# Side-chain substitutions in a minibinder against an ArpU family regulator

The surface covered by the binder was a largely hydrophobic face of one target helix, flanked by loops. It belonged to an ArpU family phage transcriptional regulator from Lactobacillus, possibly a single domain of the protein. All structures here were computed, and every verdict on binding came from a predicted interface rather than a measurement.

Target sequence: MLELNEPATIKNTRKFFEKDLERYETVCAGRYSVQGLNFENIKVNSSNNTSAVMNRYNQIITYSQRLACLKPAIDNCTNEPNKPYKRVLELRYLKHISAWNVANNIGYSHTQYGVILNRAFLQFADVYLLEQLKQGVKDILDLHVYHGVTNCYTMLET

Starting binder, 68 residues: MTKEQRKNYLRFLIDIAARFIEFLKEEIKEVKAKGDSPAARARIAELRGDIDVLEKVKDKHIKELKAL

Here is the predicted structure of the unmutated complex.
């Protein structure tokens, strides 16, 4: 039986928005209509190693696909006065508005904003997974964490 | 994945490979501009090997796209 670990899922999703997106954008920022992709790190570490160039090629593809699913996933989140999940994520992470101003914009106290954001993270984990499946992402990023689940790390410890 | 989604994915893969190849070609030009040396020739050979790998990957994706 799979039981969702909500606190861990929230933590994963917060990390995604606050750290992983920055890393993805660093790899993929300046994405070219002529110069869309940042290849400078490859120049520094390029070697006579076929595996290295393919690893970088695959990384760019993976991060680009993850970024491409971001806005559609947020757009599919619930957006009602008592559940303004889309609006919170939009303002906070797409428009980079401070938490204080986001709370004011959605009409909630700072404490209630924190509760709403955690709920938005839980819904985003679901919707982001569905959006990746819809777009045919090859290397799916699943933000969910489950209690009692055997994952690849658990299997490896034996 | 729909047929149209698969075509779009292949076009994306081809585009990334093509841009990466062009980037590596510019790197070769930069190495050549710094002068000829045994180290420069080794670096250029390395970059050409990387380009060859990406060209093969790109060709594979182009063939897959045409088969759809």
């Amino acid at each position: 039986m799979l039981e969702l670990n909500e606190p861990a899922t929230i933590k994963n999703t917060r990390k995604f928005f606050e750290k992983d997106l920055e890393r993805y954008e660093t790899v993929c920022a300046g994405r070219y209509s002529v110069q869309g992709l940042n290849f400078e790190n490859i120049k520094v570490n390029s070697s006579n190693n076929t595996s290295a160039v393919m690893n970088r090629y695959n990384q760019i593809i993976t991060y680009s696909q993850r970024l491409a699913c971001l806005k559609p996933a947020i757009d599919n989140c619930t957006n009602e006065p008592n559940k303004p999940y889309k609006r919170v994520l939009e303002l906070r992470y797409l428009k980079h508005i401070s938490a204080w101003n986001v709370a004011n914009n959605i009409g909630y106290s700072h404490t209630q904003y924190g509760v709403i954001l955690n709920r938005a993270f839980l819904q985003f984990a679901d919707v982001y997974l569905l959006e990746q499946l819809k777009q045919g992402v090859k290397d799916i990023l699943d933000l969910h964490v489950y209690h009692g689940v055997t994952n690849c790390y658990t299997m490896l410890e034996t | 994945m729909t047929k149209e989604q698969r075509k779009n994915y292949l076009r994306f893969l081809i585009d990334i490979a093509a841009r990466f190849i062009e980037f590596l070609k510019e790197e070769i030009k930069e190495v050549k501009a710094k002068g000829d040396s045994p180290a420069a020739r080794a670096r250029i050979a390395e970059l050409r090997g990387d380009i060859d790998v990406l060209e093969k990957v790109k060709d594979k994706h182009i063939k897959e796209l045409k088969a759809l």

The binder's first helix laid Phe12, Leu13, Ile16, Ala17 and Phe20 along the target surface around Tyr57, Ile60 and Ile61. Its second helix met the target's Thr50, Val53, Met54 and Tyr57. Each mutant was compared with the parent sequence, meaning the best design up to that point.

## I16L

The model indicated that I16L, in the first helix, left the interface intact. Like isoleucine, leucine rested against the target's Tyr57, Ile60 and Ile61, and it also reached Val34. The pose shifted, and the binder's Phe12 and Leu13 lost target Ile61 while other contacts formed. Gains and losses apparently balanced, and the parent sequence was retained.

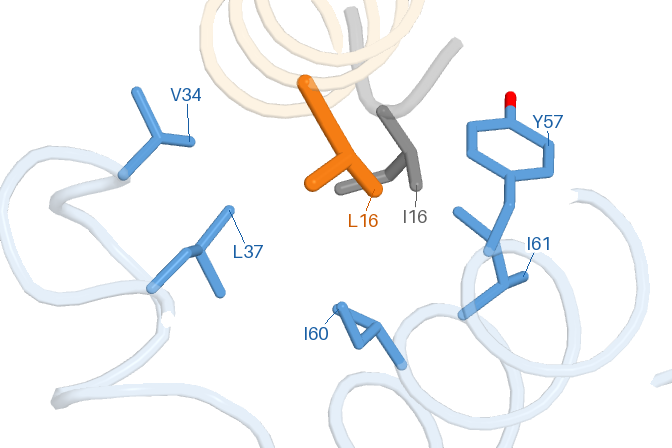
I16L beside target Tyr57, Ile60 and Ile61, with the old side chain gray, the new one orange and target residues blue. Here and below, any dashes link polar atoms that lie close in one sampled model; the text goes by what most predictions agree on, which may be fewer bonds.

## Y9T, V53W and V57Y

If Y9T, V53W and V57Y were introduced together, binding was predicted to weaken greatly. The binder's Tyr9 had touched target Gln65, and its two valines had fitted against the target helix around Met54. The discarded mutant could not be placed reliably. Aromatic rings may have crowded the valine sites, but no single substitution could be blamed.

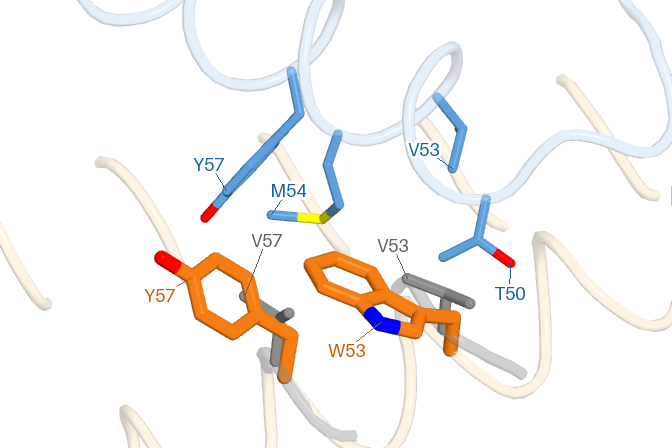
V53W and V57Y laid onto the earlier pose, near target Thr50, Val53, Met54 and Tyr57.

## I16A, A39E and R43K

Upon I16A, A39E and R43K, the complex was predicted to form less readily. Binder positions 39 and 43, in the second helix, made no consistent target contact before or after. Ala16 only grazed the target's Tyr57 and Ile61 and lost Ile60. Reduced hydrophobic packing was the likeliest cause, though it was not tested alone, and the mutant was dropped.

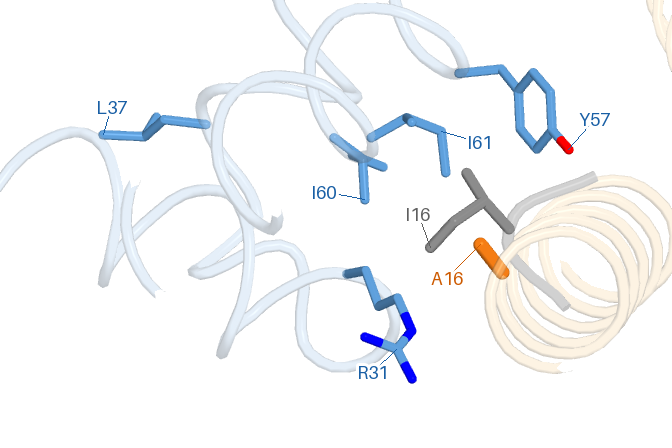
I16A opposite target Tyr57, Ile60 and Ile61.

## R19Y

The binder with R19Y was expected to bind far less avidly than the parent sequence. Arg19, in the first helix, had lain against target Tyr32, close to the like charge of Arg31. Tyrosine removed that potential repulsion, yet no dependable binding arrangement emerged. Arginine was kept.

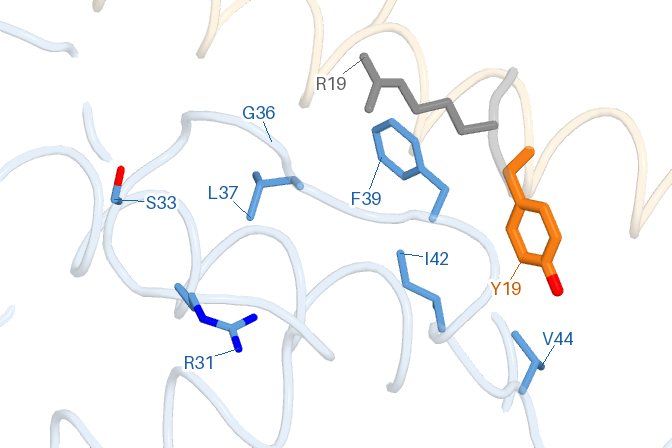
R19Y near target Arg31, Leu37 and Phe39.

## R43T

R43T was likely a wash for predicted binding. The binder's Arg43 had no regular partner on the target, whereas threonine touched Phe39. This peripheral contact seemed to add little, and the substitution was not adopted.

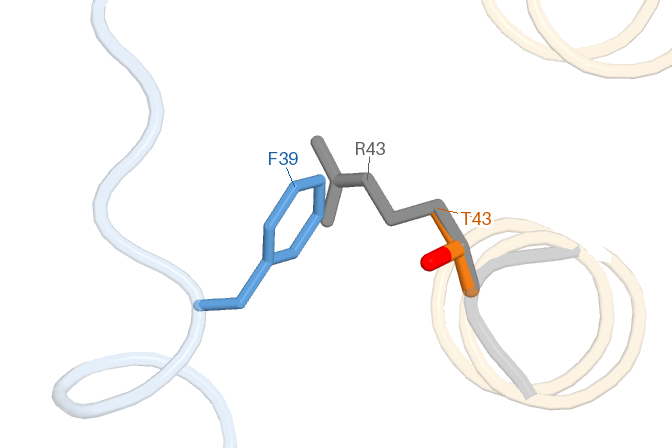
R43T near target Phe39, with the old binder laid onto the new pose.

## R19L

According to the model, R19L severely weakened the interface. The pose moved, and leucine met target Leu37 in place of Tyr32. Arginine again stayed. Since an aromatic and an aliphatic replacement had both fared badly, its long, flexible, polar-tipped side chain may have suited this loop edge despite the nearby positive charge.

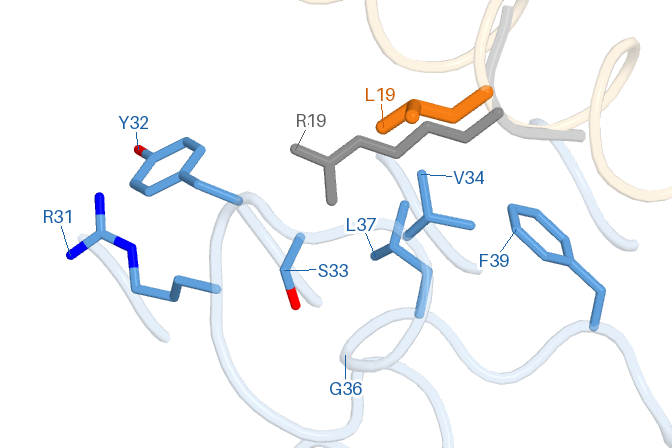
R19L among target Arg31, Tyr32, Val34 and Leu37.

## Q5E

With Q5E introduced, predicted binding stayed about the same. The binder's Gln5, early in the first helix, had hydrogen-bonded to the backbone of target Lys134. Glutamate, which lacks the amide donor, lost that contact, while binder Phe12 gained one with target Gln65. The bond appeared dispensable, but the parent sequence stood.

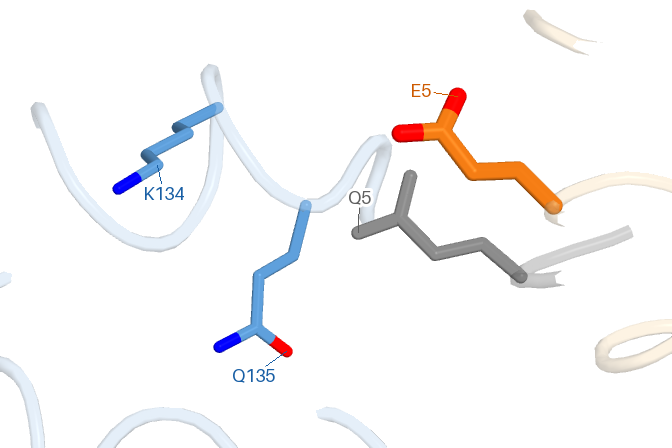
Q5E near target Lys134 and Gln135.

## D50L

Upon D50L, the complex was predicted to form far less readily. The binder's Asp50, in the second helix, had leaned on target Val53. Leucine might seem the more natural partner for valine, but the mutant had no reliable placement and was rejected. The original contact did not explain the size of the loss.

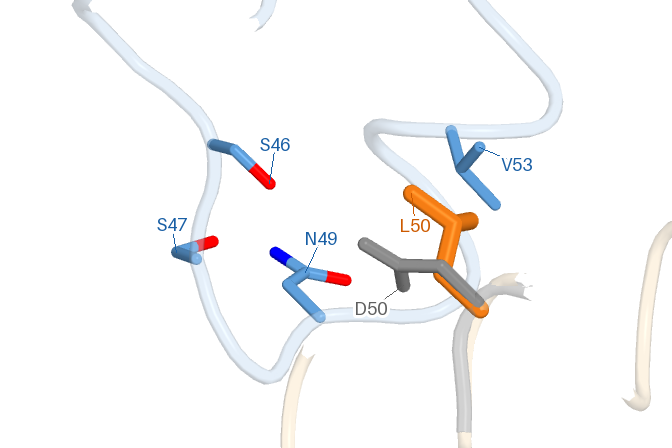
D50L laid onto the earlier pose, near target Ser47, Asn49 and Val53.

## F20M

The binder with F20M was expected to bind more avidly than the parent sequence. Phe20, in the first helix, had touched the target's Phe39, Val53, Arg56 and Tyr57. In an adjusted pose, methionine kept Arg56 and Tyr57 and exchanged the others for Tyr32 and Ile60. Its flexible hydrophobic chain probably fitted this site better than a rigid ring. This mutant became the parent sequence.

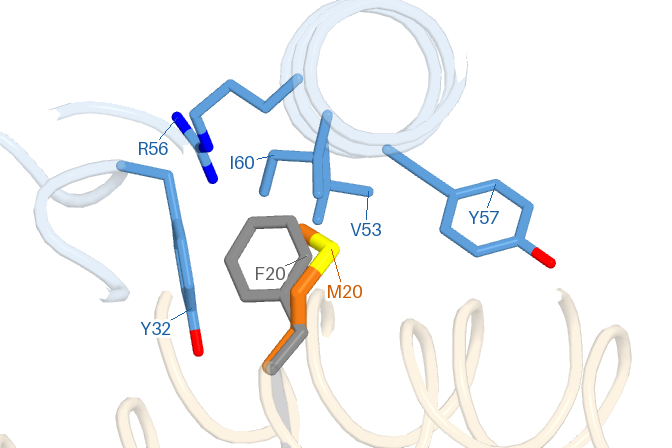
F20M among target Tyr32, Arg56, Tyr57 and Ile60, with the old binder laid onto the new pose.

## E46L, V53L and L54V

Together, E46L, V53L and L54V were likely a major setback for predicted binding. As the pose shifted, binder position 46 went from brushing target Asn49 to contacting Ser46 and Ser47. The binder's Leu53 kept target Thr50 and Met54 but lost Val53, and its shortened Val54 lost Tyr57 and scarcely reached Val53. Poorer packing of the second helix was a plausible cause, and none of the substitutions was kept.

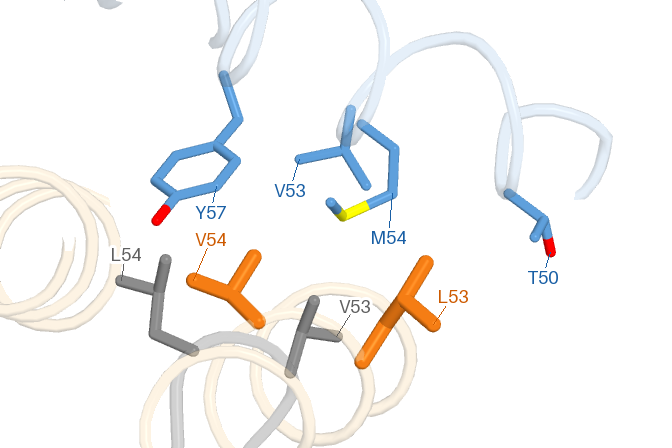
V53L and L54V facing target Thr50, Val53, Met54 and Tyr57.

## F23E

The model indicated that F23E strengthened the interface. The binder's Phe23, in the first helix, had rested on target Tyr32, whereas glutamate lay against Gly30 and Arg31 in the same loop. A negative charge may have suited the neighborhood of Arg31, although no salt bridge was evident. F23E joined F20M in the parent sequence.

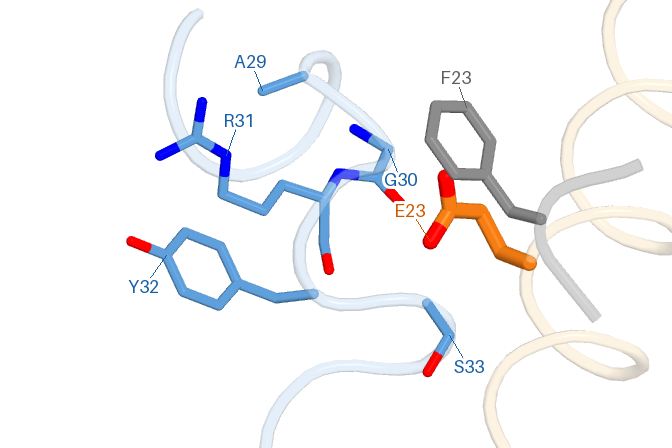
F23E beside target Gly30, Arg31 and Tyr32.

## E26A

If E26A was introduced, binding was predicted to change little. The binder's Glu26, farther along the first helix, had no lasting target contact, and alanine only skimmed Arg31. Binder Met20 picked up target Tyr32, while Glu23 lost Gly30. These small exchanges apparently canceled, and the substitution was set aside.

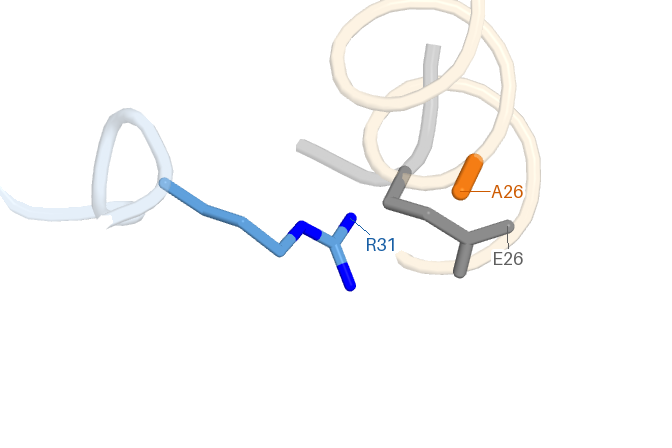
E26A near target Arg31.

## D59A

Upon D59A, the modelled complex formed about as readily as before. Neither aspartate nor alanine at this position in the second helix engaged the target, which probably explained the indifference. The parent sequence was unchanged.

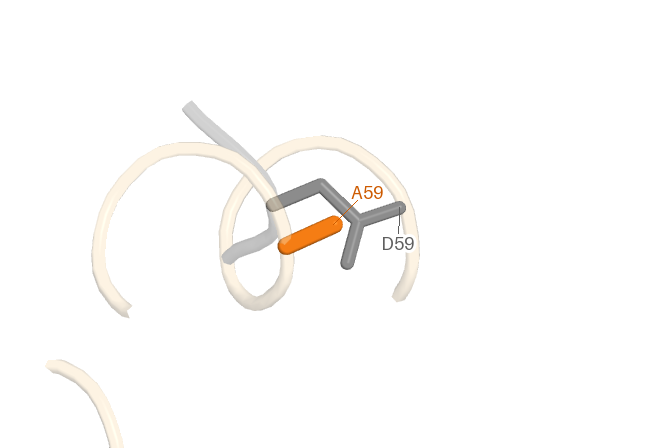
D59A, with no target residue close enough to be drawn.

## V53L

The binder with V53L alone was expected to bind about as avidly as the parent sequence. Leucine kept target Met54 but gave up Thr50 and Val53, while binder Glu23 gained target Tyr32 and Glu46 lost Asn49. Valine was retained. This tolerance suggested that the earlier loss had involved E46L, L54V or the combination, although the parent sequence had since changed.

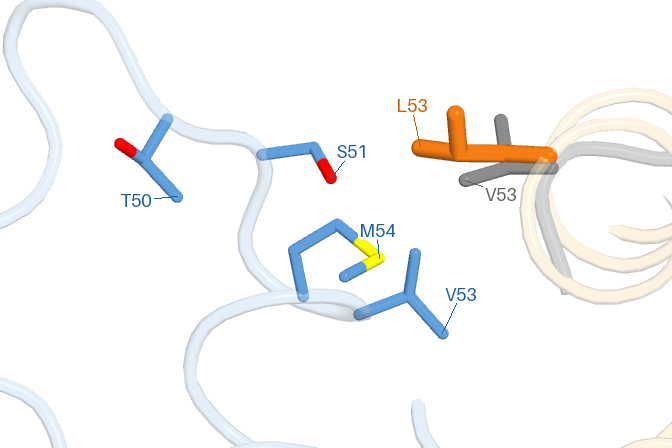
V53L opposite target Thr50, Val53 and Met54.

## M20A

M20A was likely a setback for predicted binding. The binder's Met20 had spanned target Arg56, Tyr57 and Ile60, but alanine reached only Tyr57, and the binder took a different pose. Methionine stayed. Its advantage over phenylalanine was therefore probably more than a matter of reduced bulk, since the site also seemed to need reach.

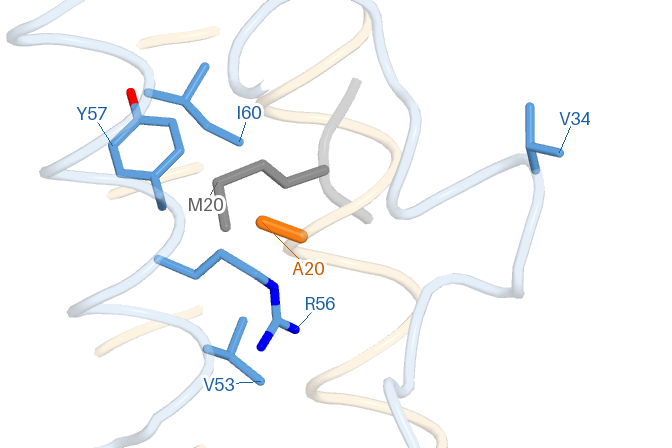
M20A near target Arg56, Tyr57 and Ile60.

## F12L, E46Q and G49H

In the model, F12L, E46Q and G49H together strengthened the interface. The binder's Leu12 kept target Gln65 but relinquished Ile61 and Ser64. In the second helix, Gln46 grazed target Ser47 where glutamate had met Asn49, and His49 lightly touched Thr50 where glycine had made no contact. Binder Gln5 and Tyr9 gained target Gln135 and Gln65, respectively, while His61 lost a hydrogen bond to target Tyr57.

The first helix may have seated better, or replacing glycine may have steadied the second, but the contributions could not be separated. All three substitutions entered the parent sequence.

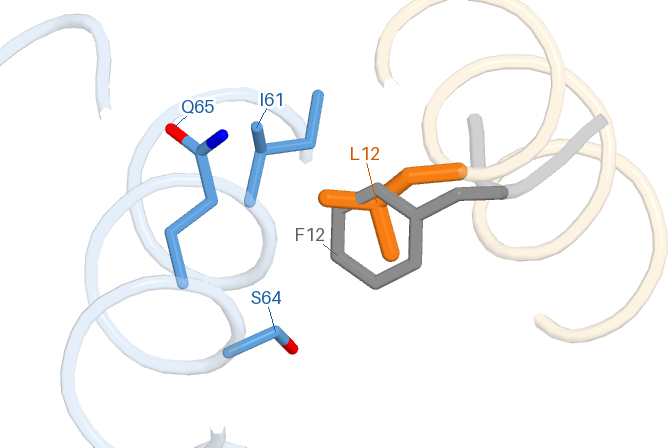
F12L beside target Ile61, Ser64 and Gln65.

## E27H

With E27H introduced, binding was predicted to remain about the same. The binder's Glu27, in the first helix, had touched target Val34, whereas histidine found no consistent partner. This outlying contact apparently mattered little, and the substitution was not carried forward.

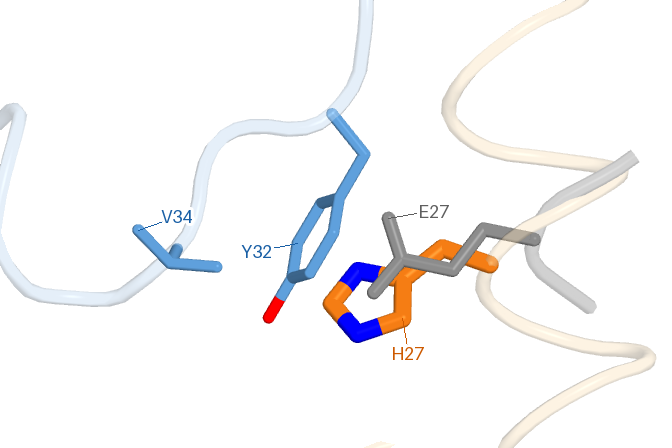
E27H near target Tyr32 and Val34.

## I16V, Q46K and L54F

Upon I16V, Q46K and L54F, the complex was predicted to form less readily. The binder's Val16 kept isoleucine's partners, Lys46 met target Asn49 instead of Ser47, and Phe54 added target Met54 to Val53 and Tyr57. However, the pose shifted. Despite new contacts, including a hydrogen bond from binder Asp50 to target Thr50, the binder's Met20, Asp50 and Val53 lost target Ile60, Val53 and Met54, respectively. The altered side-chain sizes may jointly have disturbed the fit, and the mutant was discarded.

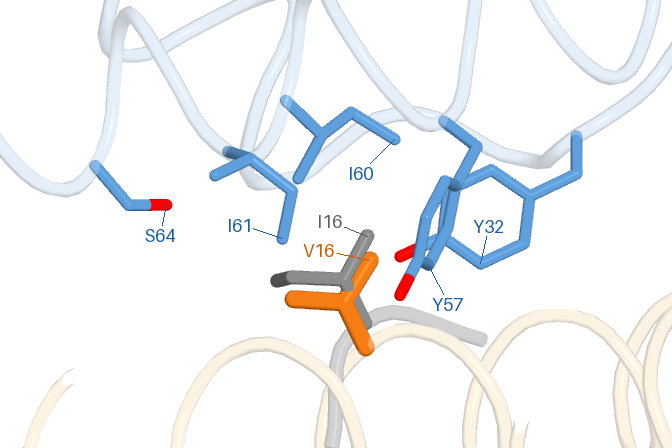
I16V facing target Tyr57, Ile60 and Ile61.

## L13Y

The binder with L13Y was expected to bind much less avidly than the parent sequence. Tyrosine preserved the binder's backbone hydrogen bond to target Tyr57 and the contact with Ile61, and added a hydrogen bond to Gln65, but lost leucine's packing against Tyr57. The pose moved, separating binder Tyr9, Leu12 and Glu23 from target Lys138, Gln65 and Gly30. The larger ring probably displaced the first helix at a cost that new contacts could not repay, so leucine was kept.

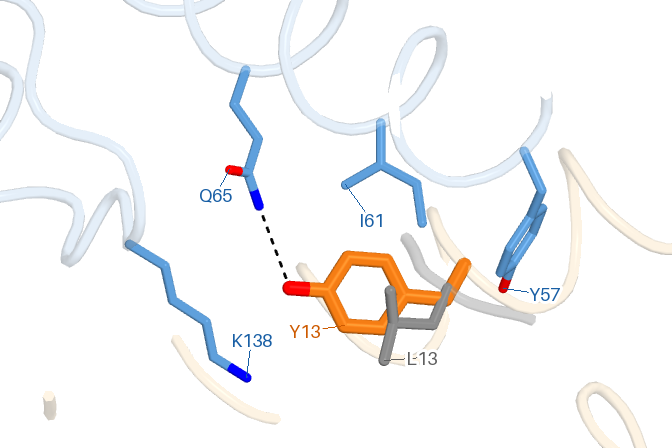
L13Y among target Tyr57, Ile61, Gln65 and Lys138.

## The resulting design

The best design overall carried F12L, F20M, F23E, E46Q and G49H. Its interface was modelled with confidence, and its predicted binding was far better than that of the starting binder.

Final sequence: MTKEQRKNYLRLLIDIAARMIEELKEEIKEVKAKGDSPAARARIAQLRHDIDVLEKVKDKHIKELKAL

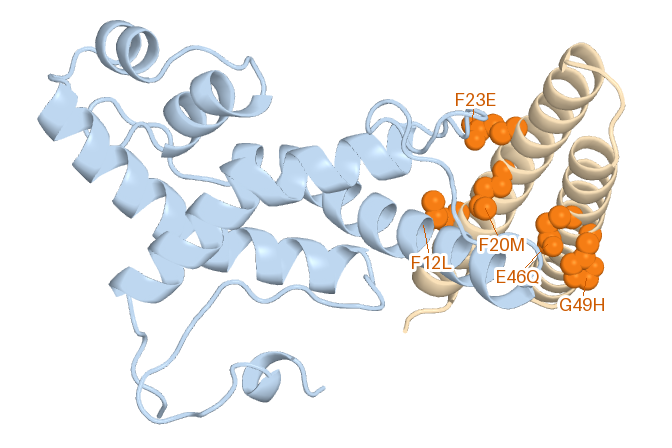
The final complex, with the target pale blue, the binder pale orange and side chains that differ from the start shown as orange spheres.

## What the predictions favored

The predictions favored close aliphatic packing around the target's Tyr57, Ile60 and Ile61. On the binder's first helix, this meant leucine at 13, isoleucine or leucine at 16, and flexible methionine at 20, with Ala17 also against target Tyr57. On the second, Asp50, Val53, Leu54 and Val57 covered the target's Thr50, Val53, Met54 and Tyr57, and leucine was tolerated at binder position 53.

Polar side chains were preferred toward the target's Arg31 loop: glutamate at binder position 23, and arginine at 19 when tested in the starting design. Leu12, Gln46 and His49 were favored only as a group, while the substitutions tried singly at 5, 26, 27, 43 and 59 made little difference.

The changes to avoid were tyrosine at binder position 13, tyrosine or leucine at 19, alanine at 20 and leucine at 50. Combinations that shrank position 16, resized 54 or placed aromatic rings at 53 and 57 were also disfavored. In these models, a new contact was worth little if the central packing was lost in making it.